# Fitting an antibody to a charged helical surface

How does a binder grip a surface crowded with both positive and negative charges? Charged side chains interact well with water, so covering them has a cost that new contacts must repay. This is the problem posed by a helical site on a WXG100 family type VII secretion target from Actinoallomurus.

Target sequence: MSDRIRAELAALAAGERAFAEVLKSLRKTLADLERDLSSDLDSWDGDARLAYEHSREAWRAAADDMAHRLDGLKKVIGVAHRNYGRSLSANVRMWRGA

Starting antibody Fv: VH: QVQLVQSGAEVKKPGSSVKVSCKASGYNISDNALHWVRQAPGQGLEWMGWIYAFYDVEQYNEKFKGRVTITADKSTSTAYMELSSLRSEDTAVYYCAREYKRSLYWGQGTTVTVSS VL: DIQMTQSPSSLSASVGDRVTITCKASQNIRNYLAWYQQKPGKAPKSLISSASKLQSGVPSRFSGSGSGTDFTLTISSLQPEDFATYFCQQGYSAPATFGQGTKVEIK

Predicted complex (target, then binder):
Amino acid sequence: MSDRIRAELAALAAGERAFAEVLKSLRKTLADLERDLSSDLDSWDGDARLAYEHSREAWRAAADDMAHRLDGLKKVIGVAHRNYGRSLSANVRMWRGA
Amino acid sequence: QVQLVQSGAEVKKPGSSVKVSCKASGYNISDNALHWVRQAPGQGLEWMGWIYAFYDVEQYNEKFKGRVTITADKSTSTAYMELSSLRSEDTAVYYCAREYKRSLYWGQGTTVTVSS
Amino acid sequence: DIQMTQSPSSLSASVGDRVTITCKASQNIRNYLAWYQQKPGKAPKSLISSASKLQSGVPSRFSGSGSGTDFTLTISSLQPEDFATYFCQQGYSAPATFGQGTKVEIK
């Protein structure tokens, strides 16, 4: 039981780290794309330019929301790990006897 | 109309830190990538890093890894560059620069002198 | 890191001369090249972006050309106010890097 719980918390923490890395990479990709396109946007037709601006605002909002939710998940994992760590330490002391 | 105004000149001792500010007017500093570039006396230009605060992303020149921190405050439209563990070779003019349409538009520069 | 090599390091020319400064990148940077003018004690001033796009307020005697690895800044008729140091800069890949500069002196 405790080994399964430890493995589940480790998997959740690994998943959080992987998602955080993807989000960071996405933020950088969006920044780089915008910097690359900035000098060329004046030559796009009005419809294409408006569609880009709309999508860009939607991406900024979605990225901010994902970052907020990820921070919340990171905090929940931290609390669960600390609580499990205390419980595991108590169990180890019991099995060691004395 | 667009202007970057940097904090004043500083004289520092080796081992200390310096924090240079760069206030944007005519636009909000978070809306474009903002670079920090330095120029030692009689030398060329050396890129230190950039921040794009809207996307919460920054990148540093590995030469300065661990010694430079670039931040921005969206509410005051001000960016900061902090360089720690100063050495005499860090004596230079430090510029902030707005990236706009693939070119850099520079602040007036901040002279940092590191001497004992 | 992408190395940017300018030539010449310095030159002397007369008012009215055509001046050519070259900048070579150590690898293909497409058209991600900018040119700056810097006078003593002053911040650099943007002249050209994207290899050939003249910036607002820059006199038409300045022009830029090239792509890939070889780039040129040309001043068609040198004026007294063009006495300065000129830098190229690549924006293709971090770290951004600059040429070592070309000092233009007027005879």

Binder residues are labelled heavy or light and numbered sequentially along each chain; all others belong to the target. Every structure and outcome here is a computational estimate, and none has been measured. Each candidate is built on the current lead and compared with it, beginning with the starting antibody.

## The heavy loops around Glu34 and Arg35

Q: Would heavy Tyr55Trp + Glu99Gln make the binder better?

A: Probably not; it looks worse. Heavy Tyr55 lies against Leu30, Ala31 and Glu34 and hydrogen-bonds to Glu34, while heavy Glu99 forms a salt bridge with Arg35. The swaps enlarge the ring and remove the charge, but no reliable structure emerges, and either could be responsible.

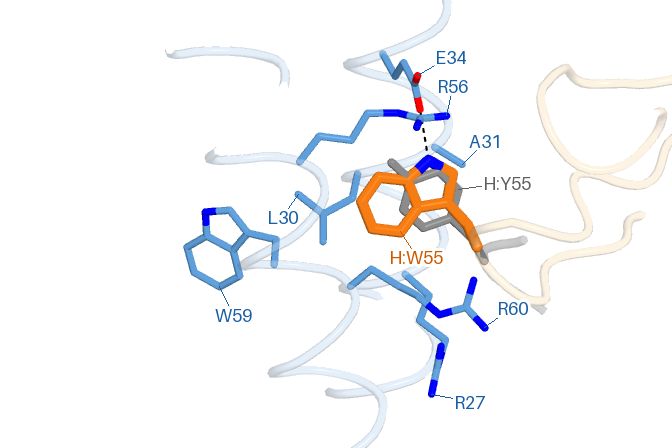
Heavy Tyr55Trp near Leu30, Ala31 and Glu34, with the old side chain gray, the new one orange and target residues blue. Each close-up shows one of several predicted models, with close polar atoms joined by dashes; some don't hold up in repeat predictions, and the text doesn't count them.

Q: In which direction does heavy Glu99Phe shift affinity?

A: Downward; affinity likely drops sharply. The new binding arrangement is uncertain, but phenylalanine cannot form a salt bridge, so Arg35 plausibly misses its acidic partner.

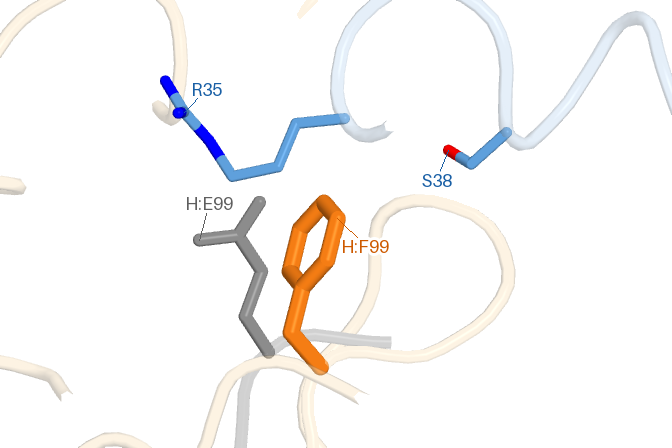
Heavy Glu99Phe beside Arg35 and Ser38.

Q: Consider heavy Phe54Tyr. Is it worth making?

A: Probably, yes. A gain in binding is predicted. The phenylalanine in CDR-H2 rests on Arg60. Tyrosine keeps that contact, also meets Arg56, and hydrogen-bonds to Glu57, so its hydroxyl seems to suit this polar patch. Heavy Tyr55 also gains a hydrogen bond to Arg56, and heavy Gln59 reaches Lys28. This becomes the current lead.

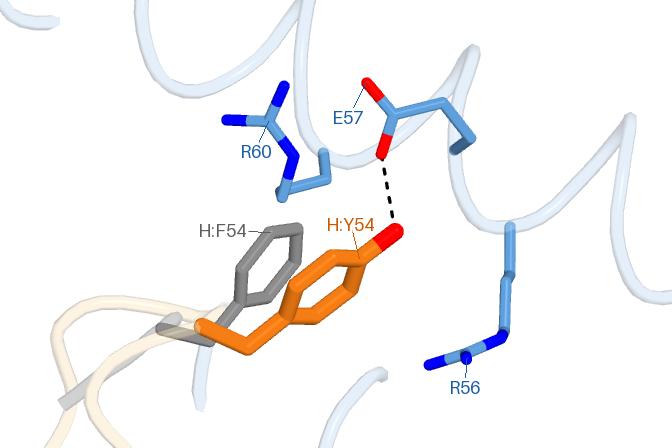
Heavy Phe54Tyr among Arg56, Glu57 and Arg60.

Q: Does heavy Tyr52Phe + Val57Ala reduce affinity?

A: No, predicted affinity increases. Heavy Phe52 gives up a hydrogen bond to Glu34 but still covers Ala31, Glu34 and Arg35. The smaller heavy Ala57 touches Arg27 instead of Lys28, and heavy Ala33 now meets Arg35. The heavy Tyr55 bond to Arg56 and the light Lys53 salt bridge to Asp40 disappear. Closer packing may outweigh these losses, though neither swap can be credited alone. Both enter the current lead.

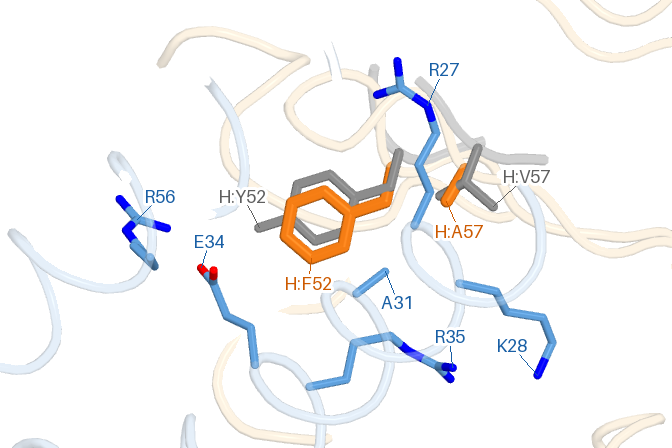
Heavy Tyr52Phe + Val57Ala with Arg27, Lys28, Ala31, Glu34 and Arg35.

Q: Up, down or flat: binding after heavy Tyr55Phe + Glu99Tyr?

A: Far down, by prediction. One swap removes a hydroxyl that bonds to Glu34, and the other removes the acid facing Arg35. No dependable structure results. The earlier outcome with phenylalanine makes heavy position 99 the likelier cause.

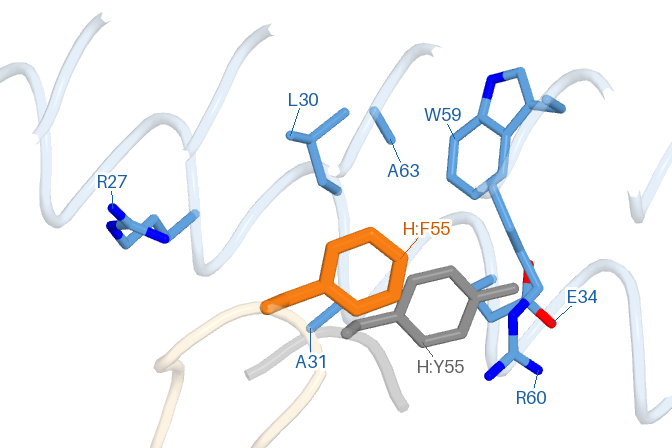
Heavy Tyr55Phe near Leu30, Ala31 and Glu34.

Q: Would heavy Trp50Asp improve the binder?

A: Probably not; it looks much worse. The tryptophan lies against Ala31 and Arg35. Aspartate trades that broad contact for a salt bridge to Arg35, and heavy Tyr54 loses Arg56 and Glu57. An extra charge pair apparently cannot replace the ring.

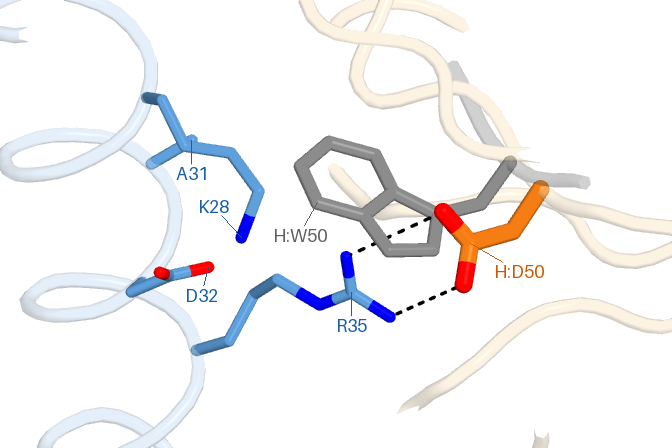
Heavy Trp50Asp beside Ala31 and Arg35.

Q: Which way does heavy Asp31Ser + Tyr55Phe move affinity?

A: Neither way; affinity is likely unchanged. Heavy Asp31 only grazes Glu34, and serine finds no lasting contact. Heavy Phe55 loses the hydrogen bond to Glu34 but keeps its packing and its backbone bond to Arg27, and adds Arg56 and Arg60. Light Lys53 regains Asp40. The hydroxyl looks dispensable here, which further implicates heavy Glu99Tyr in the earlier pair. The current lead stays.

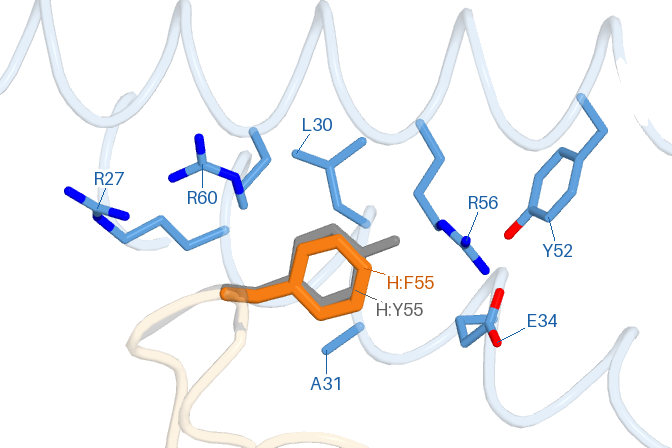
Heavy Tyr55Phe among Arg27, Leu30, Ala31, Glu34, Arg56 and Arg60.

## CDR-H3 and the light chain along Asp36 to Asp42

Q: Is heavy Lys101Gly worth making?

A: Probably not; binding is predicted to fall. The lysine forms a salt bridge with Asp42, lies against Ser39 and bonds to it through the backbone. Glycine merely brushes Ser38 and Ser39. Heavy Asp31 picks up Arg60, but heavy Tyr54 loses Arg56 and Glu57, suggesting that the lysine helps position the whole binder.

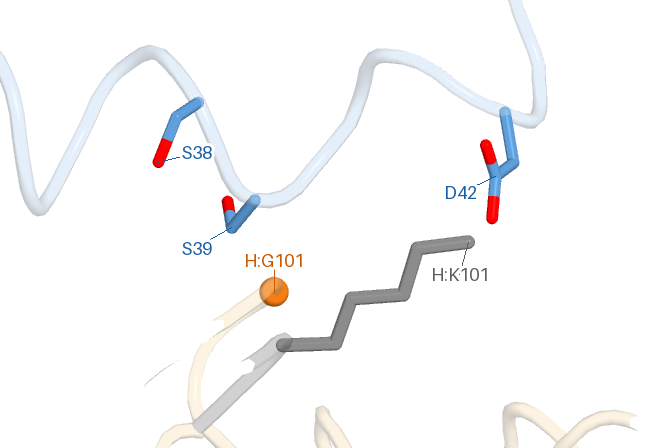
Heavy Lys101Gly near Ser38, Ser39 and Asp42.

Q: Does heavy Tyr55Asp + light Tyr32Arg reduce affinity?

A: Yes, modelled affinity decreases greatly. Heavy Asp55 abandons the ring's contacts and pairs with Arg60, but sits near the equally negative Glu34. Light Arg32 turns packing on Asp36 into a salt bridge, but approaches the positive Arg35. The binder shifts, and heavy Phe52 loses Ala31 and Arg35. On this mixed surface, each new charge seems to meet repulsion along with attraction.

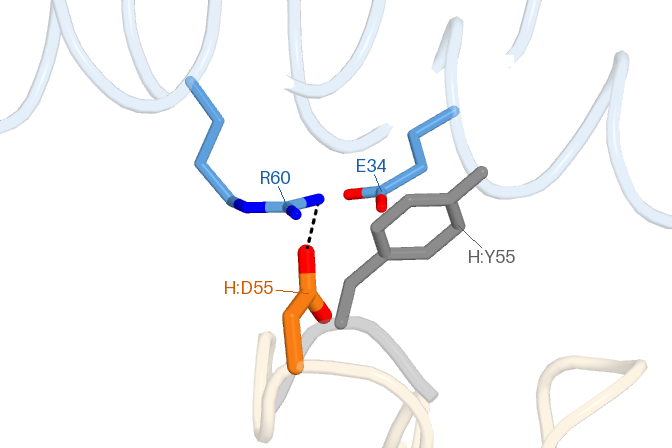
Heavy Tyr55Asp with Glu34 and Arg60, the old binder laid onto the new pose.

## The rings and charges from Ala31 to Arg60

Q: Is binding up, down or flat after heavy Phe52Ile?

A: Steeply down, in the prediction. Isoleucine is also hydrophobic, but it is branched and lacks the flat face that spans Ala31, Glu34 and Arg35. Shape probably matters, although there is no trustworthy structure to confirm it.

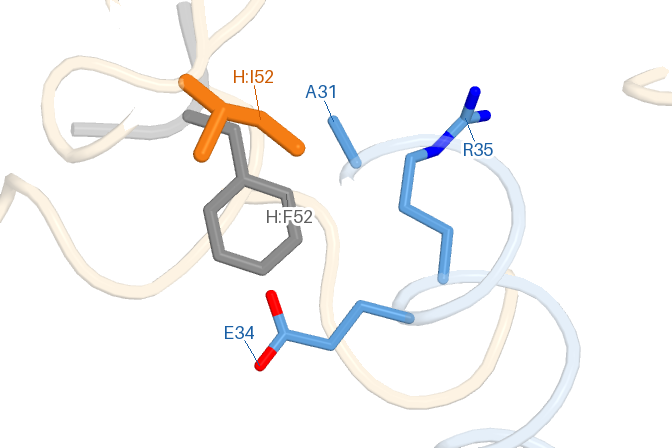
Heavy Phe52Ile by Ala31, Glu34 and Arg35.

Q: Would heavy Asp31Tyr + Glu99Lys make a better binder?

A: Probably not; it looks far worse. A bulky ring replaces a marginal contact with Glu34, and a positive charge replaces the partner of Arg35. Repulsion is a reasonable guess, but the structure is uncertain and the swaps are not separated.

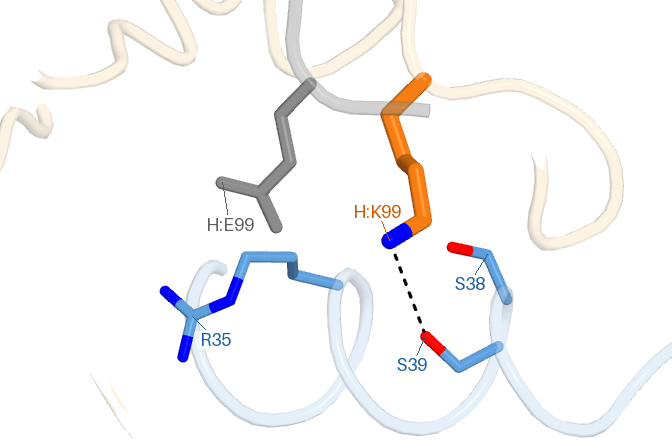
Heavy Glu99Lys near Arg35, Ser38 and Ser39.

Q: In which direction does heavy Tyr54Phe shift affinity?

A: Downward; affinity likely drops. The ring still lies against Arg56 and Arg60 and touches Glu57, but cannot hydrogen-bond to it. With the packing preserved, this reversal points to the hydroxyl as the source of the earlier gain.

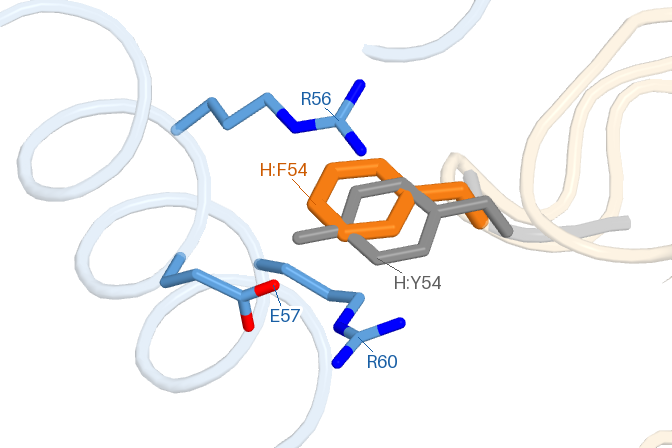
Heavy Tyr54Phe among Arg56, Glu57 and Arg60.

Q: Consider heavy Asp31Met + His35Arg. Is the pair worth it?

A: Probably not; weaker binding is expected. Methionine skims Glu34 much as aspartate does. Heavy His35 hardly meets the target's Arg35, whereas the new arginine brings a like charge close to it. Heavy Glu99 stops packing against Arg35, and light Tyr32 leaves Asp36. Repulsion may be the cause, though neither swap is tested alone.

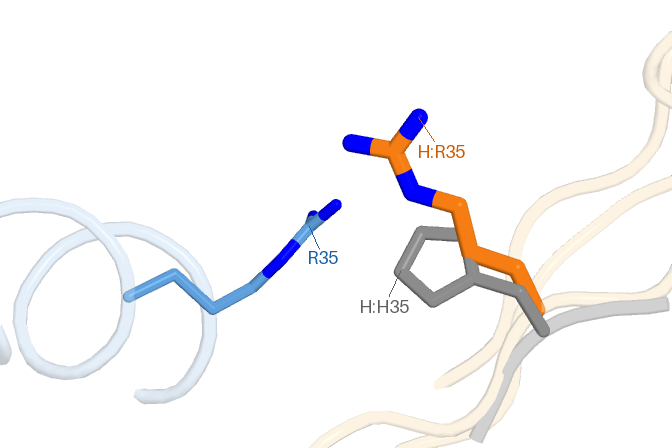
Heavy His35Arg facing the target's Arg35.

Q: Does heavy Lys101Ala reduce affinity?

A: Yes, computed affinity decreases. Like glycine, alanine loses Asp42 and only brushes Ser38 and Ser39, and heavy Tyr54 again lets go of Arg56 and Glu57. Since alanine is less flexible than glycine, the common cause is probably the missing long, charged side chain.

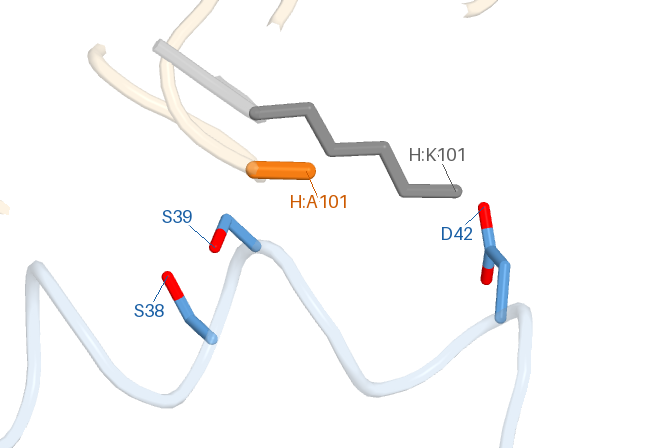
Heavy Lys101Ala near Ser38, Ser39 and Asp42.

Q: Up, down or flat after heavy Phe52Pro?

A: Down, with a large predicted loss of binding. Proline keeps Ala31 but loses Glu34 and Arg35, while heavy Ala33 slips off Arg35 and heavy Trp50 off Ala31. Proline may strain the loop, but together with isoleucine it suggests a need for an aromatic ring.

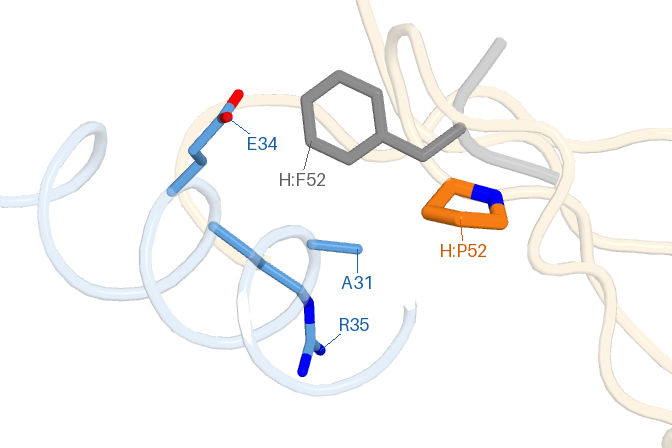
Heavy Phe52Pro by Ala31, Glu34 and Arg35.

Q: Would heavy Glu99Asp improve the binder?

A: Probably not; it looks worse. The shorter acid keeps the salt bridge, but neither it nor heavy Trp50 now packs against Arg35. Reach appears to matter as well as charge.

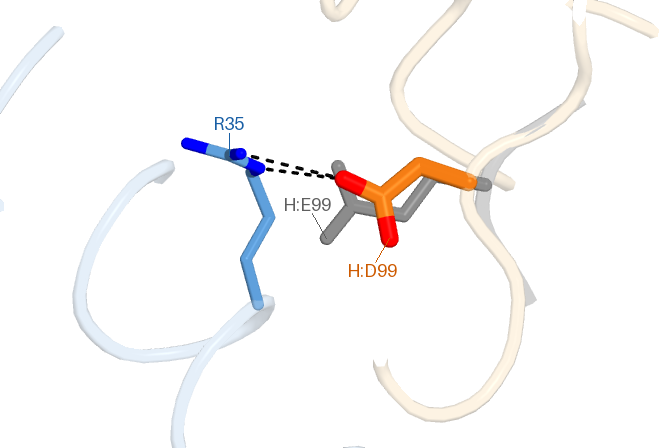
Heavy Glu99Asp beside Arg35.

## What this surface asks of a binder

The best design carries heavy Tyr52Phe + Phe54Tyr + Val57Ala. It is predicted to bind far better than the starting antibody, with moderate confidence in its modelled interface.

Final sequence: VH: QVQLVQSGAEVKKPGSSVKVSCKASGYNISDNALHWVRQAPGQGLEWMGWIFAYYDAEQYNEKFKGRVTITADKSTSTAYMELSSLRSEDTAVYYCAREYKRSLYWGQGTTVTVSS VL: DIQMTQSPSSLSASVGDRVTITCKASQNIRNYLAWYQQKPGKAPKSLISSASKLQSGVPSRFSGSGSGTDFTLTISSLQPEDFATYFCQQGYSAPATFGQGTKVEIK

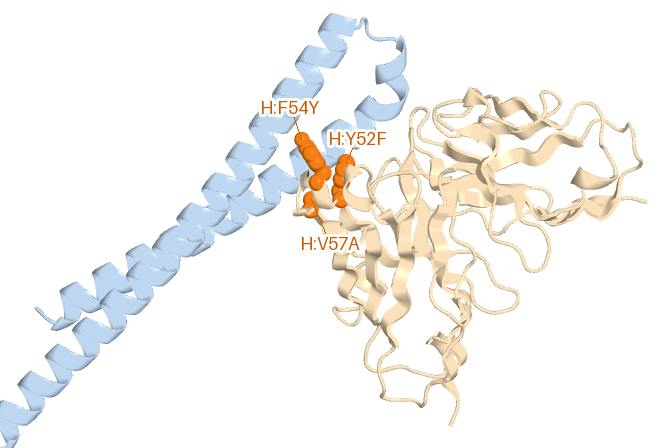
The final complex, with the target pale blue, the binder pale orange and side chains that differ from the start as orange spheres.

The predictions favor enclosing Arg35 with aromatic rings at heavy positions 50 and 52 and a glutamate at heavy 99. They favor tyrosine at heavy 54 for its bond to Glu57, and lysine at heavy 101 to reach Asp42. Heavy 55 appears to accept tyrosine or phenylalanine over Leu30, Ala31 and Glu34, while alanine at heavy 57 is supported only alongside heavy Phe52.

They argue against shortening the charged side chains at heavy 99 and 101, trading rings for salt bridges, and placing positive charge near Arg35 or negative charge near Glu34.